Researcher: The target is ComE operon protein 1 from Eubacteriales, possibly just one domain of it: MPVEIVIHVEGMVEKTLVFDQEPTVQMVIDELDVGHEAALECLNMTVVLSHEDHLYIQKKQEGLISLNKASKVELMEIKGIGEKRAEAIIAARPFSRLEDLLNVKGIGEKSYQNYRPYLCL

The starting binder is a nanobody: QVQLVESGGGPVEAGGSLRLSCAASGRTDSIKAMAWFRQAPGKEREFLSVLRLSDGSTSIADSVKGRFTMSRDPAKITVYLQMNGLKPEDTAVYYCAAFFRRPSGYPGYVVYSLDWGQGTQVTVSS

Modelled complex:
């Protein structure tokens, strides 16, 4: 079977799945045993994923910062997010997934991985 | 339950060629396909090529089409990645993967899980 849609799951579950058609986030979650400690409320279940997409599954915890709703000051509480970067994040709203942070100027893979443990969509 | 061992990596000059091998051992009768991926420093793992074991058909990512070719040994579960015209941006750890069919809860969807090898380093110099 040719490889169609590779999805890399990270965080609470580390697994790679391959679908023959583009799945939604909900479909990916349904193929996993994520457990009740996964912060599924931080995901948009209706988003359709594409080939090579990564999906970060956050742990339930206090003090997660909303990517779409947090103030500039709240965003700047995350180490590495200064005023300019916080403004760029706000200007790029709304985000459909945490991984969309990679589309914000100045945010690369290392920065994204450093920020994501503190974020919820 | 399946072990994948990559080999054939190493240093190579730009414009050169390498042939990577991946041998599968253990319970290999359940493998439906084998694939190559790579991960360059600071980047996400990238799909390169897949070979379906039932008929030998292959698919290759656009990024390497025309330069990389995947094949298999007909006598055993071993696949190869022939890499020609290598460039410094091809520097990465190259991973072999084996595909196993999963039951899907969604009608009309086919789902596989992947098992990975340990990887082999390819370094392309100037």
């Amino acid at each position: 079977m040719p490889v169609e849609i590779v999805i890399h799951v990270e965080g609470m579950v580390e697994k790679t799945l391959v679908f023959d058609q583009e799945p939604t986030v909900q479909m990916v979650i349904d193929e996993l045993d994520v457990g009740h400690e996964a912060a599924l409320e931080c995901l948009n279940m209706t988003v359709v994923l594409s080939h090579e997409d990564h999906l970060y599954i956050q742990k339930k915890q206090e003090g997660l910062i909303s990517l779409n709703k947090a103030s500039k000051v709240e965003l700047m509480e995350i180490k590495g997010i200064g005023e300019k970067r916080a403004e760029a994040i706000i200007a790029a709203r709304p985000f459909s997934r945490l991984e969309d942070l990679l589309n914000v100027k100045g945010i690369g893979e290392k920065s994204y991985q450093n920020y994501r443990p503190y974020l919820c969509l | 339950q399946v072990q994948l061992v990559e080999s054939g990596g190493g240093p190579v000059e730009a414009g050169g060629s390498l042939r990577l091998s991946c041998a599968a051992s253990g319970r290999t009768d359940s493998i439906k396909a084998m694939a190559w991926f790579r991960q360059a420093p600071g980047k996400e793992r990238e799909f390169l090529s897949v070979l379906r074991l039932s008929d030998g058909s292959t698919s290759i990512a656009d990024s390497v089409k025309g330069r990389f070719t995947m094949s298999r040994d007909p006598a055993k579960i071993t696949v190869y990645l022939q890499m020609n015209g290598l460039k410094p941006e091809d520097t990465a750890v190259y991973y072999c993967a084996a595909f196993f069919r999963r039951p899907s809860g969604y009608p009309g969807y086919v789902v596989y899980s992947l098992d990975w090898g340990q990887g082999t380093q390819v370094t392309v110099s100037s």

How does it sit?

Modeller: Every structure and binding effect here is a prediction, presumably a reasonable guess, and none is a measurement. Numbering is sequential along each chain, with no antibody scheme.

CDR3 makes most of the interface. Its V110 and Y112 pair backbone to backbone with target D20 and V18, along a strand, while Y106 reaches a helix at target M27 and D30. Framework residues F37, E44, F47 and W116 add contacts, and R52 in CDR2 meets target M1.

Researcher: What happens with F99I and Y112I in the binder's CDR3?

Modeller: That mutant is predicted to bind far worse. In the baseline, F99 rests against target V3 and V18, and Y112 against M1 and V18. With both rings replaced, no reliable binding position emerges. Isoleucine may cover this hydrophobic patch less well, but the two changes cannot be separated here.

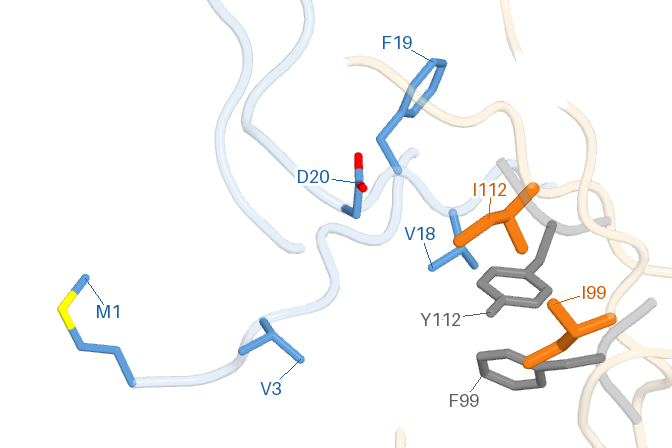
Y112I and F99I near target M1, V3 and V18, with old side chains gray, new ones orange and target residues blue. In every panel, a dashed line is a polar contact in that particular model; the description keeps to bonds found in a majority of the models.

Researcher: And Y106R, in the same loop?

Modeller: The modelled interface deteriorates. Y106 lies against target M27 and D30 and hydrogen-bonds to D30, whereas the arginine mutant has no dependable pose. Arginine could in principle pair with that aspartate, but a flexible charged chain is probably a poor substitute for a ring beside methionine.

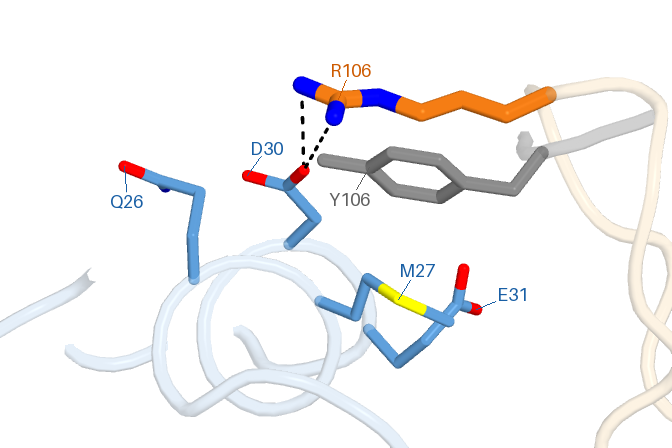
Y106R with target Q26, M27, D30 and E31.

Researcher: What about Y112L on its own?

Modeller: It is far inferior by the score, and its placement becomes uncertain. Leucine keeps the backbone groups that pair with target V18, so the loss points to the side chain. The broad tyrosine ring against target M1 and V18 seems to supply something that hydrophobicity alone does not.

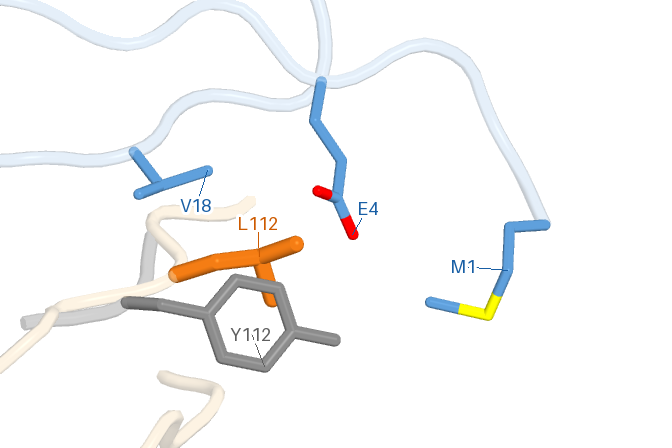
Y112L with target M1, E4 and V18.

Researcher: How does T58A in CDR2 fare?

Modeller: Predicted binding is essentially unchanged. Neither threonine nor alanine keeps a contact with the target, so trimming this side chain has little to affect. The baseline retains T58.

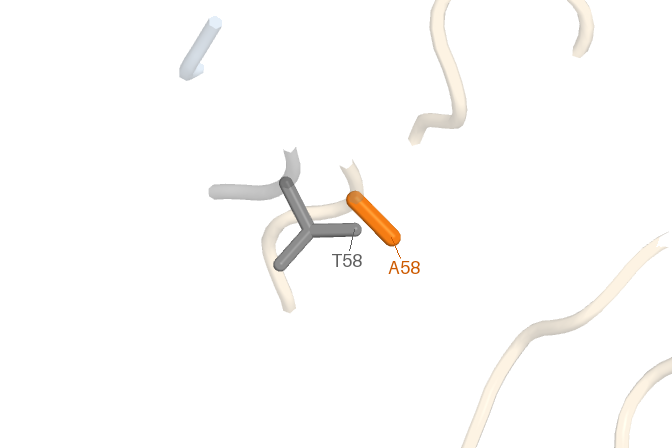
T58A, with no target residue close enough to be drawn.

Researcher: What do P103T and V110Y do together in CDR3?

Modeller: The modelled interface deteriorates sharply. P103 only grazes target E31, while V110 sits against target D20 and hydrogen-bonds to it through the backbone. The mutant cannot be placed with confidence. Losing proline may loosen the loop, or tyrosine may be too bulky beside D20.

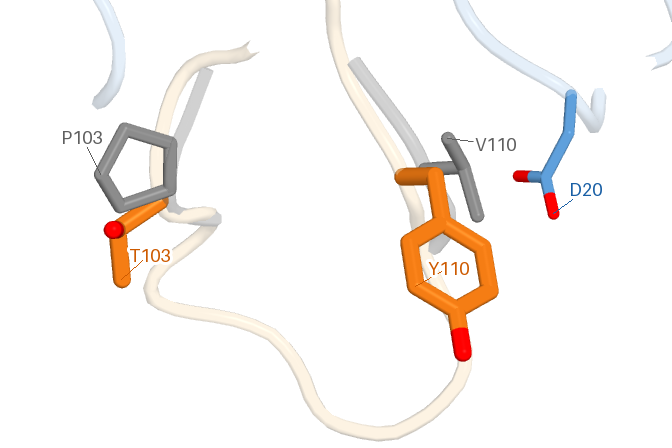
V110Y and P103T, with target D20.

Researcher: Suppose V50Y and R52Y in CDR2 are combined with Y112M.

Modeller: The combination is predicted to bind far worse. All three original residues lie near target M1, though V50 only brushes it, and the mutant finds no convincing pose. Losing the Y112 ring could be enough, given the leucine result, but the new tyrosines might also crowd the target's N-terminus.

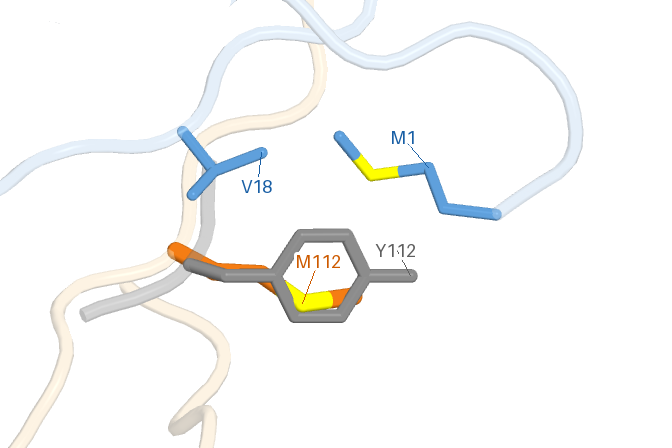
Y112M with target M1 and V18.

Researcher: What about F99Y with V110I?

Modeller: The modelled interface improves, and this becomes the baseline. Y99 keeps its ring against target V18 and touches E4 in place of V3. I110 preserves the backbone bonds and contact with target D20. Elsewhere, binder R52 leaves target M1 for a salt bridge with E4, and binder F47 gains contact with target V6. Both changes are conservative, plausibly refining the fit while preserving the strand pairing, but neither can take the credit alone.

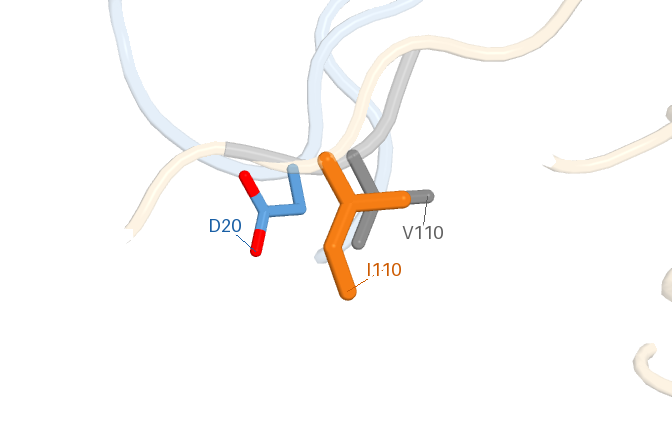
V110I with target D20.

Researcher: And G105K with L114S, both in CDR3?

Modeller: This mutant is far inferior by the score, with no trustworthy pose. G105 makes only glancing contact with target E31, but L114 lies against target T16 and V18. Small, polar serine would probably leave that strand surface uncovered, although lysine could also disturb the loop.

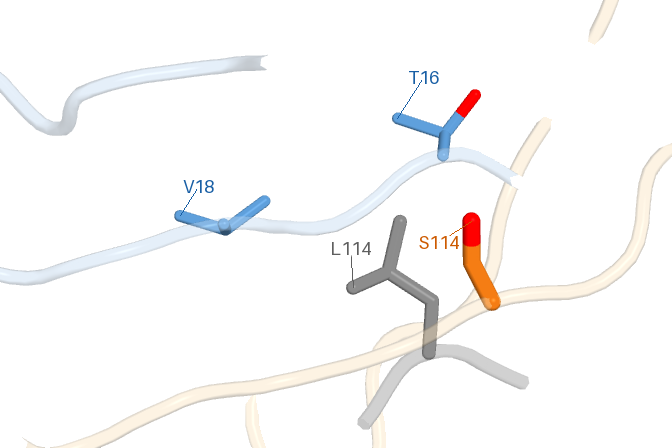
L114S with target T16 and V18.

Researcher: How do G105P, Y109R and S113D fare together in that loop?

Modeller: The mutant is predicted to bind better, and all three changes enter the baseline. P105 now rests against target D30. R109 keeps the tyrosine's contacts with target Q21 and M27 and its hydrogen bond to the E22 backbone, and adds one to the Q21 backbone. D113 forms a salt bridge with target K15, where serine had no lasting contact.

Nearby, binder R102 meets target L17 and binder S104 hydrogen-bonds to target E31, while binder G108 loses its bond to Q21. Complementary charge and a stiffer loop are plausible reasons for the gain.

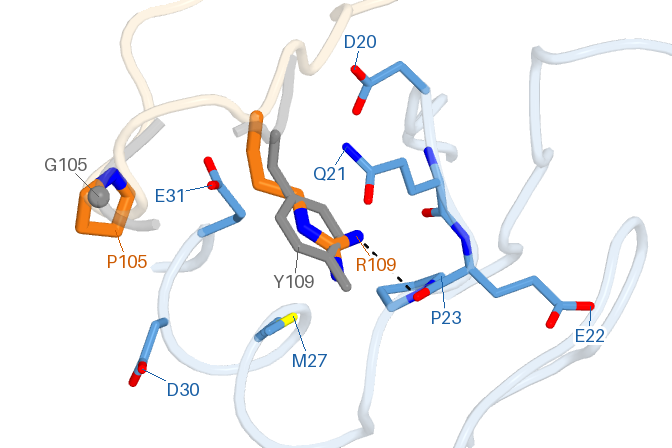
Y109R and G105P with target Q21, E22, M27 and D30 among the residues drawn.

Researcher: What follows from R52G in CDR2 with P105E in CDR3?

Modeller: The modelled interface holds about level, so the baseline stays. Glycine gives up the salt bridge to target E4 and merely skims P2. E105 trades proline's contact with target D30 for contact with E31, including a backbone hydrogen bond. Either the effects offset each other or neither position matters greatly.

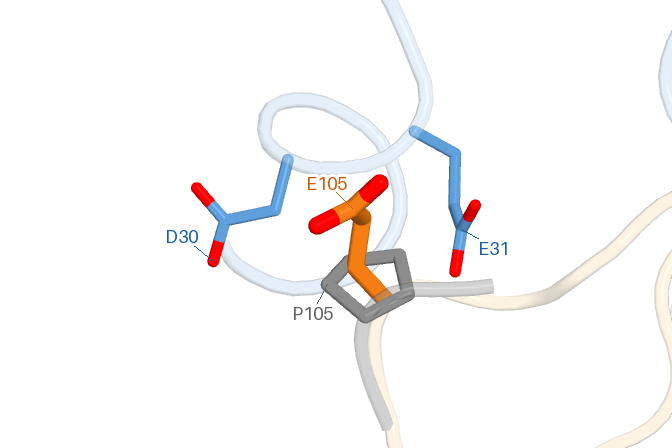
P105E with target D30 and E31.

Researcher: And Y99L with P105G?

Modeller: The pair is inferior by the score. Leucine hardly reaches target V18, which tyrosine covers, and glycine loses contact with target D30. Binder W116 also comes away from target T16, although F37 gains contact there. Less coverage of the strand or a floppier loop could each explain the decline.

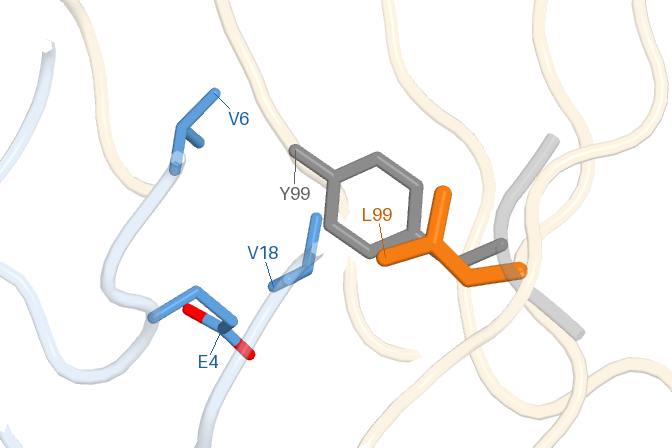
Y99L with target E4, V6 and V18.

Researcher: What does D113Y do alone?

Modeller: It is predicted to bind worse. The salt bridge to target K15 disappears, and tyrosine finds no stable contact to replace it. Other contacts shift too, with binder R102 leaving target L17 and P105 leaving D30. The simplest inference is that aspartate's pairing with the lysine is worth more here than an extra ring.

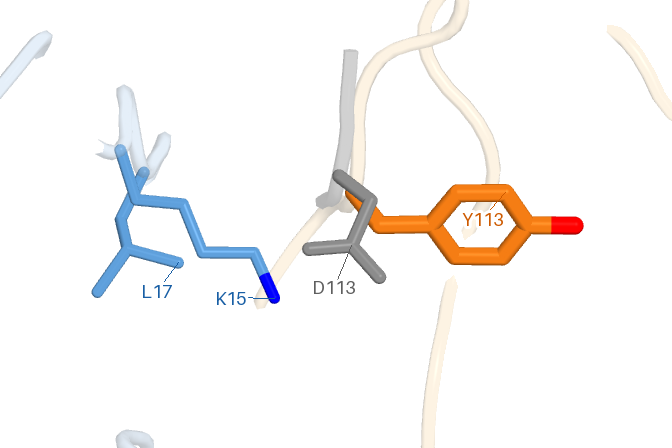
D113Y with target K15 and L17.

Researcher: How about S104T with R109Q, both in CDR3?

Modeller: The mutant is about equal by the score, and neither change is carried forward. T104 hydrogen-bonds to target E31 as serine does. Q109 keeps the bond to the target's Q21 backbone and touches F19, but loses the E22 bond and the packing against Q21 and M27. Binder G108 regains its bond to Q21, so gains and losses may balance.

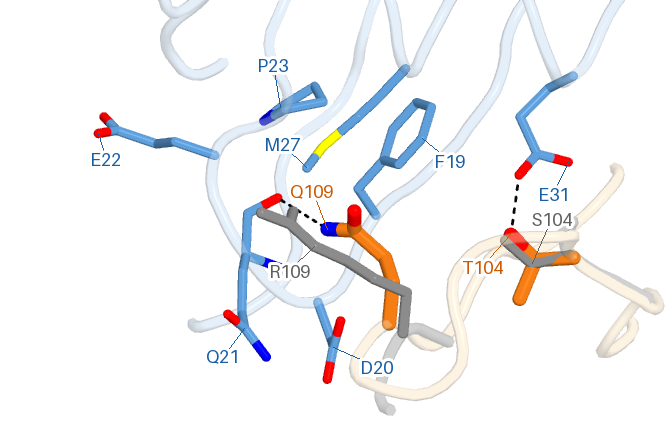
R109Q and S104T with target F19, Q21, E22, M27 and E31 among the residues drawn.

Researcher: What about Y99M with R109S?

Modeller: The modelled interface deteriorates. Methionine still touches target V18, but serine only brushes target F19, D20, Q21 and M27, without arginine's hydrogen bonds. It is probably too short to bridge that gap, though losing the ring at binder position 99 may contribute.

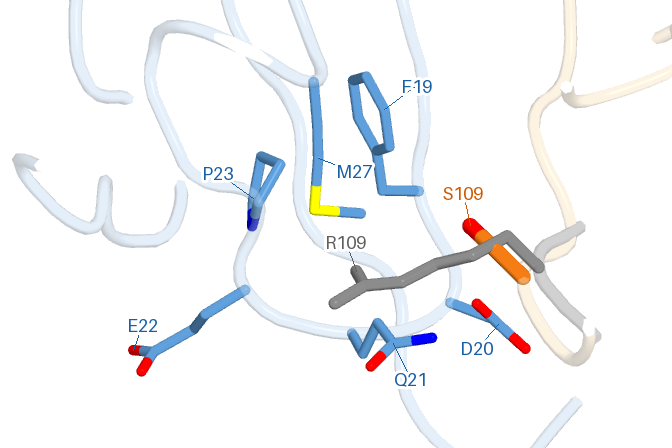
R109S with target residues F19 through P23 and M27.

Researcher: And S104T by itself?

Modeller: It is superior by the score and joins the baseline. The hydrogen bond to target E31 persists and binder G108 bonds to target Q21 again, while binder R102 and P105 lose contact with target L17 and D30. These contacts do not clearly explain the gain, though branched threonine may steady the loop. The result also suggests that R109Q cancels this benefit when the two are paired.

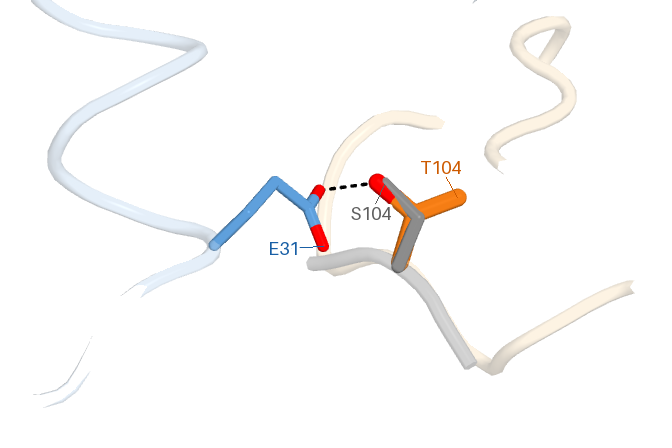
S104T with target E31.

Researcher: What happens with Y106P and L114D?

Modeller: That mutant is predicted to bind far worse, and no reliable pose remains. Proline removes the ring that meets target M27 and hydrogen-bonds to D30. Aspartate replaces the leucine lying against target T16 and V18 with a charge. Either could be responsible, and both positions also fare poorly in earlier mutants.

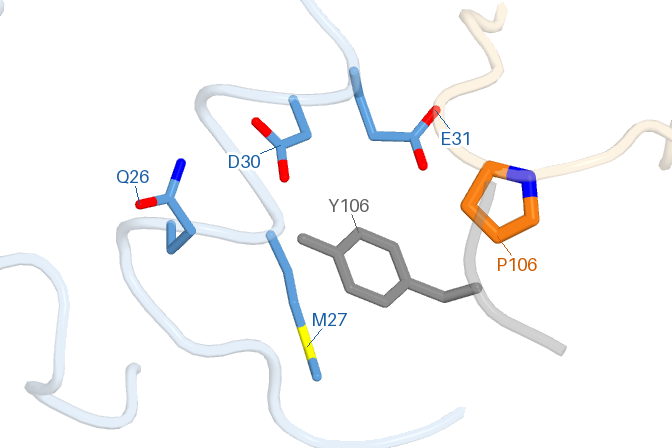
Y106P laid onto the earlier design's pose, with target Q26, M27, D30 and E31.

Researcher: And D113E?

Modeller: The modelled interface deteriorates, so aspartate stays. Glutamate keeps the salt bridge to target K15 and adds contact with L17, and binder L114 gains a backbone bond to target T16. However, binder R52 loses its salt bridge to target E4, F47 leaves V6, and G108 loses its bond to Q21. The longer side chain may nudge the binder out of position, so matching the charge seems insufficient.

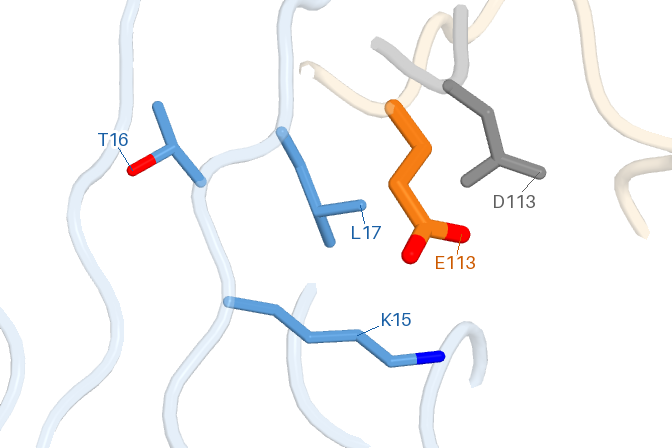
D113E with target K15, T16 and L17.

Researcher: Which design comes out best overall?

Modeller: The one carrying F99Y, S104T, G105P, Y109R, V110I and S113D, all in CDR3. It is predicted to bind far better than the start, with a confidently modelled interface.

Its sequence is: QVQLVESGGGPVEAGGSLRLSCAASGRTDSIKAMAWFRQAPGKEREFLSVLRLSDGSTSIADSVKGRFTMSRDPAKITVYLQMNGLKPEDTAVYYCAAYFRRPTPYPGRIVYDLDWGQGTQVTVSS

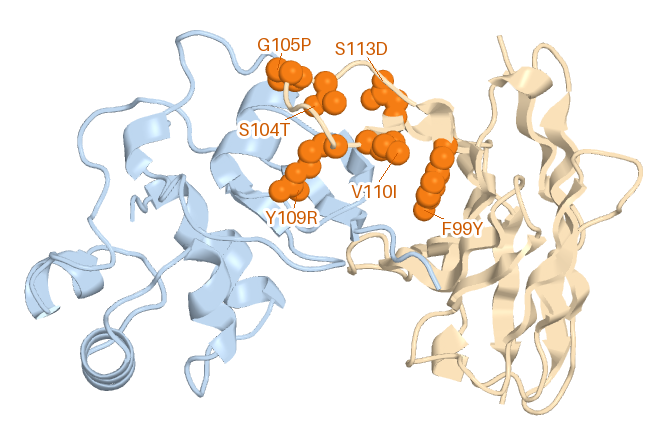
The whole final complex, with the target pale blue, the binder pale orange and side chains that differ from the start as orange spheres.

Researcher: What does this target want from a binder?

Modeller: The predictions favor a CDR3 that pairs with the target strand at V18 and D20 and shields it with hydrophobic side chains. On the binder, that means tyrosine at 112, an aromatic ring at 99, leucine at 114, and isoleucine or valine at 110. Framework F37, F47 and W116 extend the contact to target V6, H8 and T16.

Around that core, they favor binder Y106 against target M27 and D30, threonine at 104 bonding to target E31, a long polar side chain at 109, preferably arginine, reaching the target's Q21 and E22 backbone, and aspartate at 113 facing target K15. Binder positions 52, 58 and 105 look more tolerant.

The predictions argue against losing the binder's rings at 106 and 112, or putting a longer or uncharged residue in place of D113. On the less certain evidence of combined changes, they also disfavor a nonaromatic residue at 99, a very short one at 109, a bulky ring at 110 and a polar one at 114.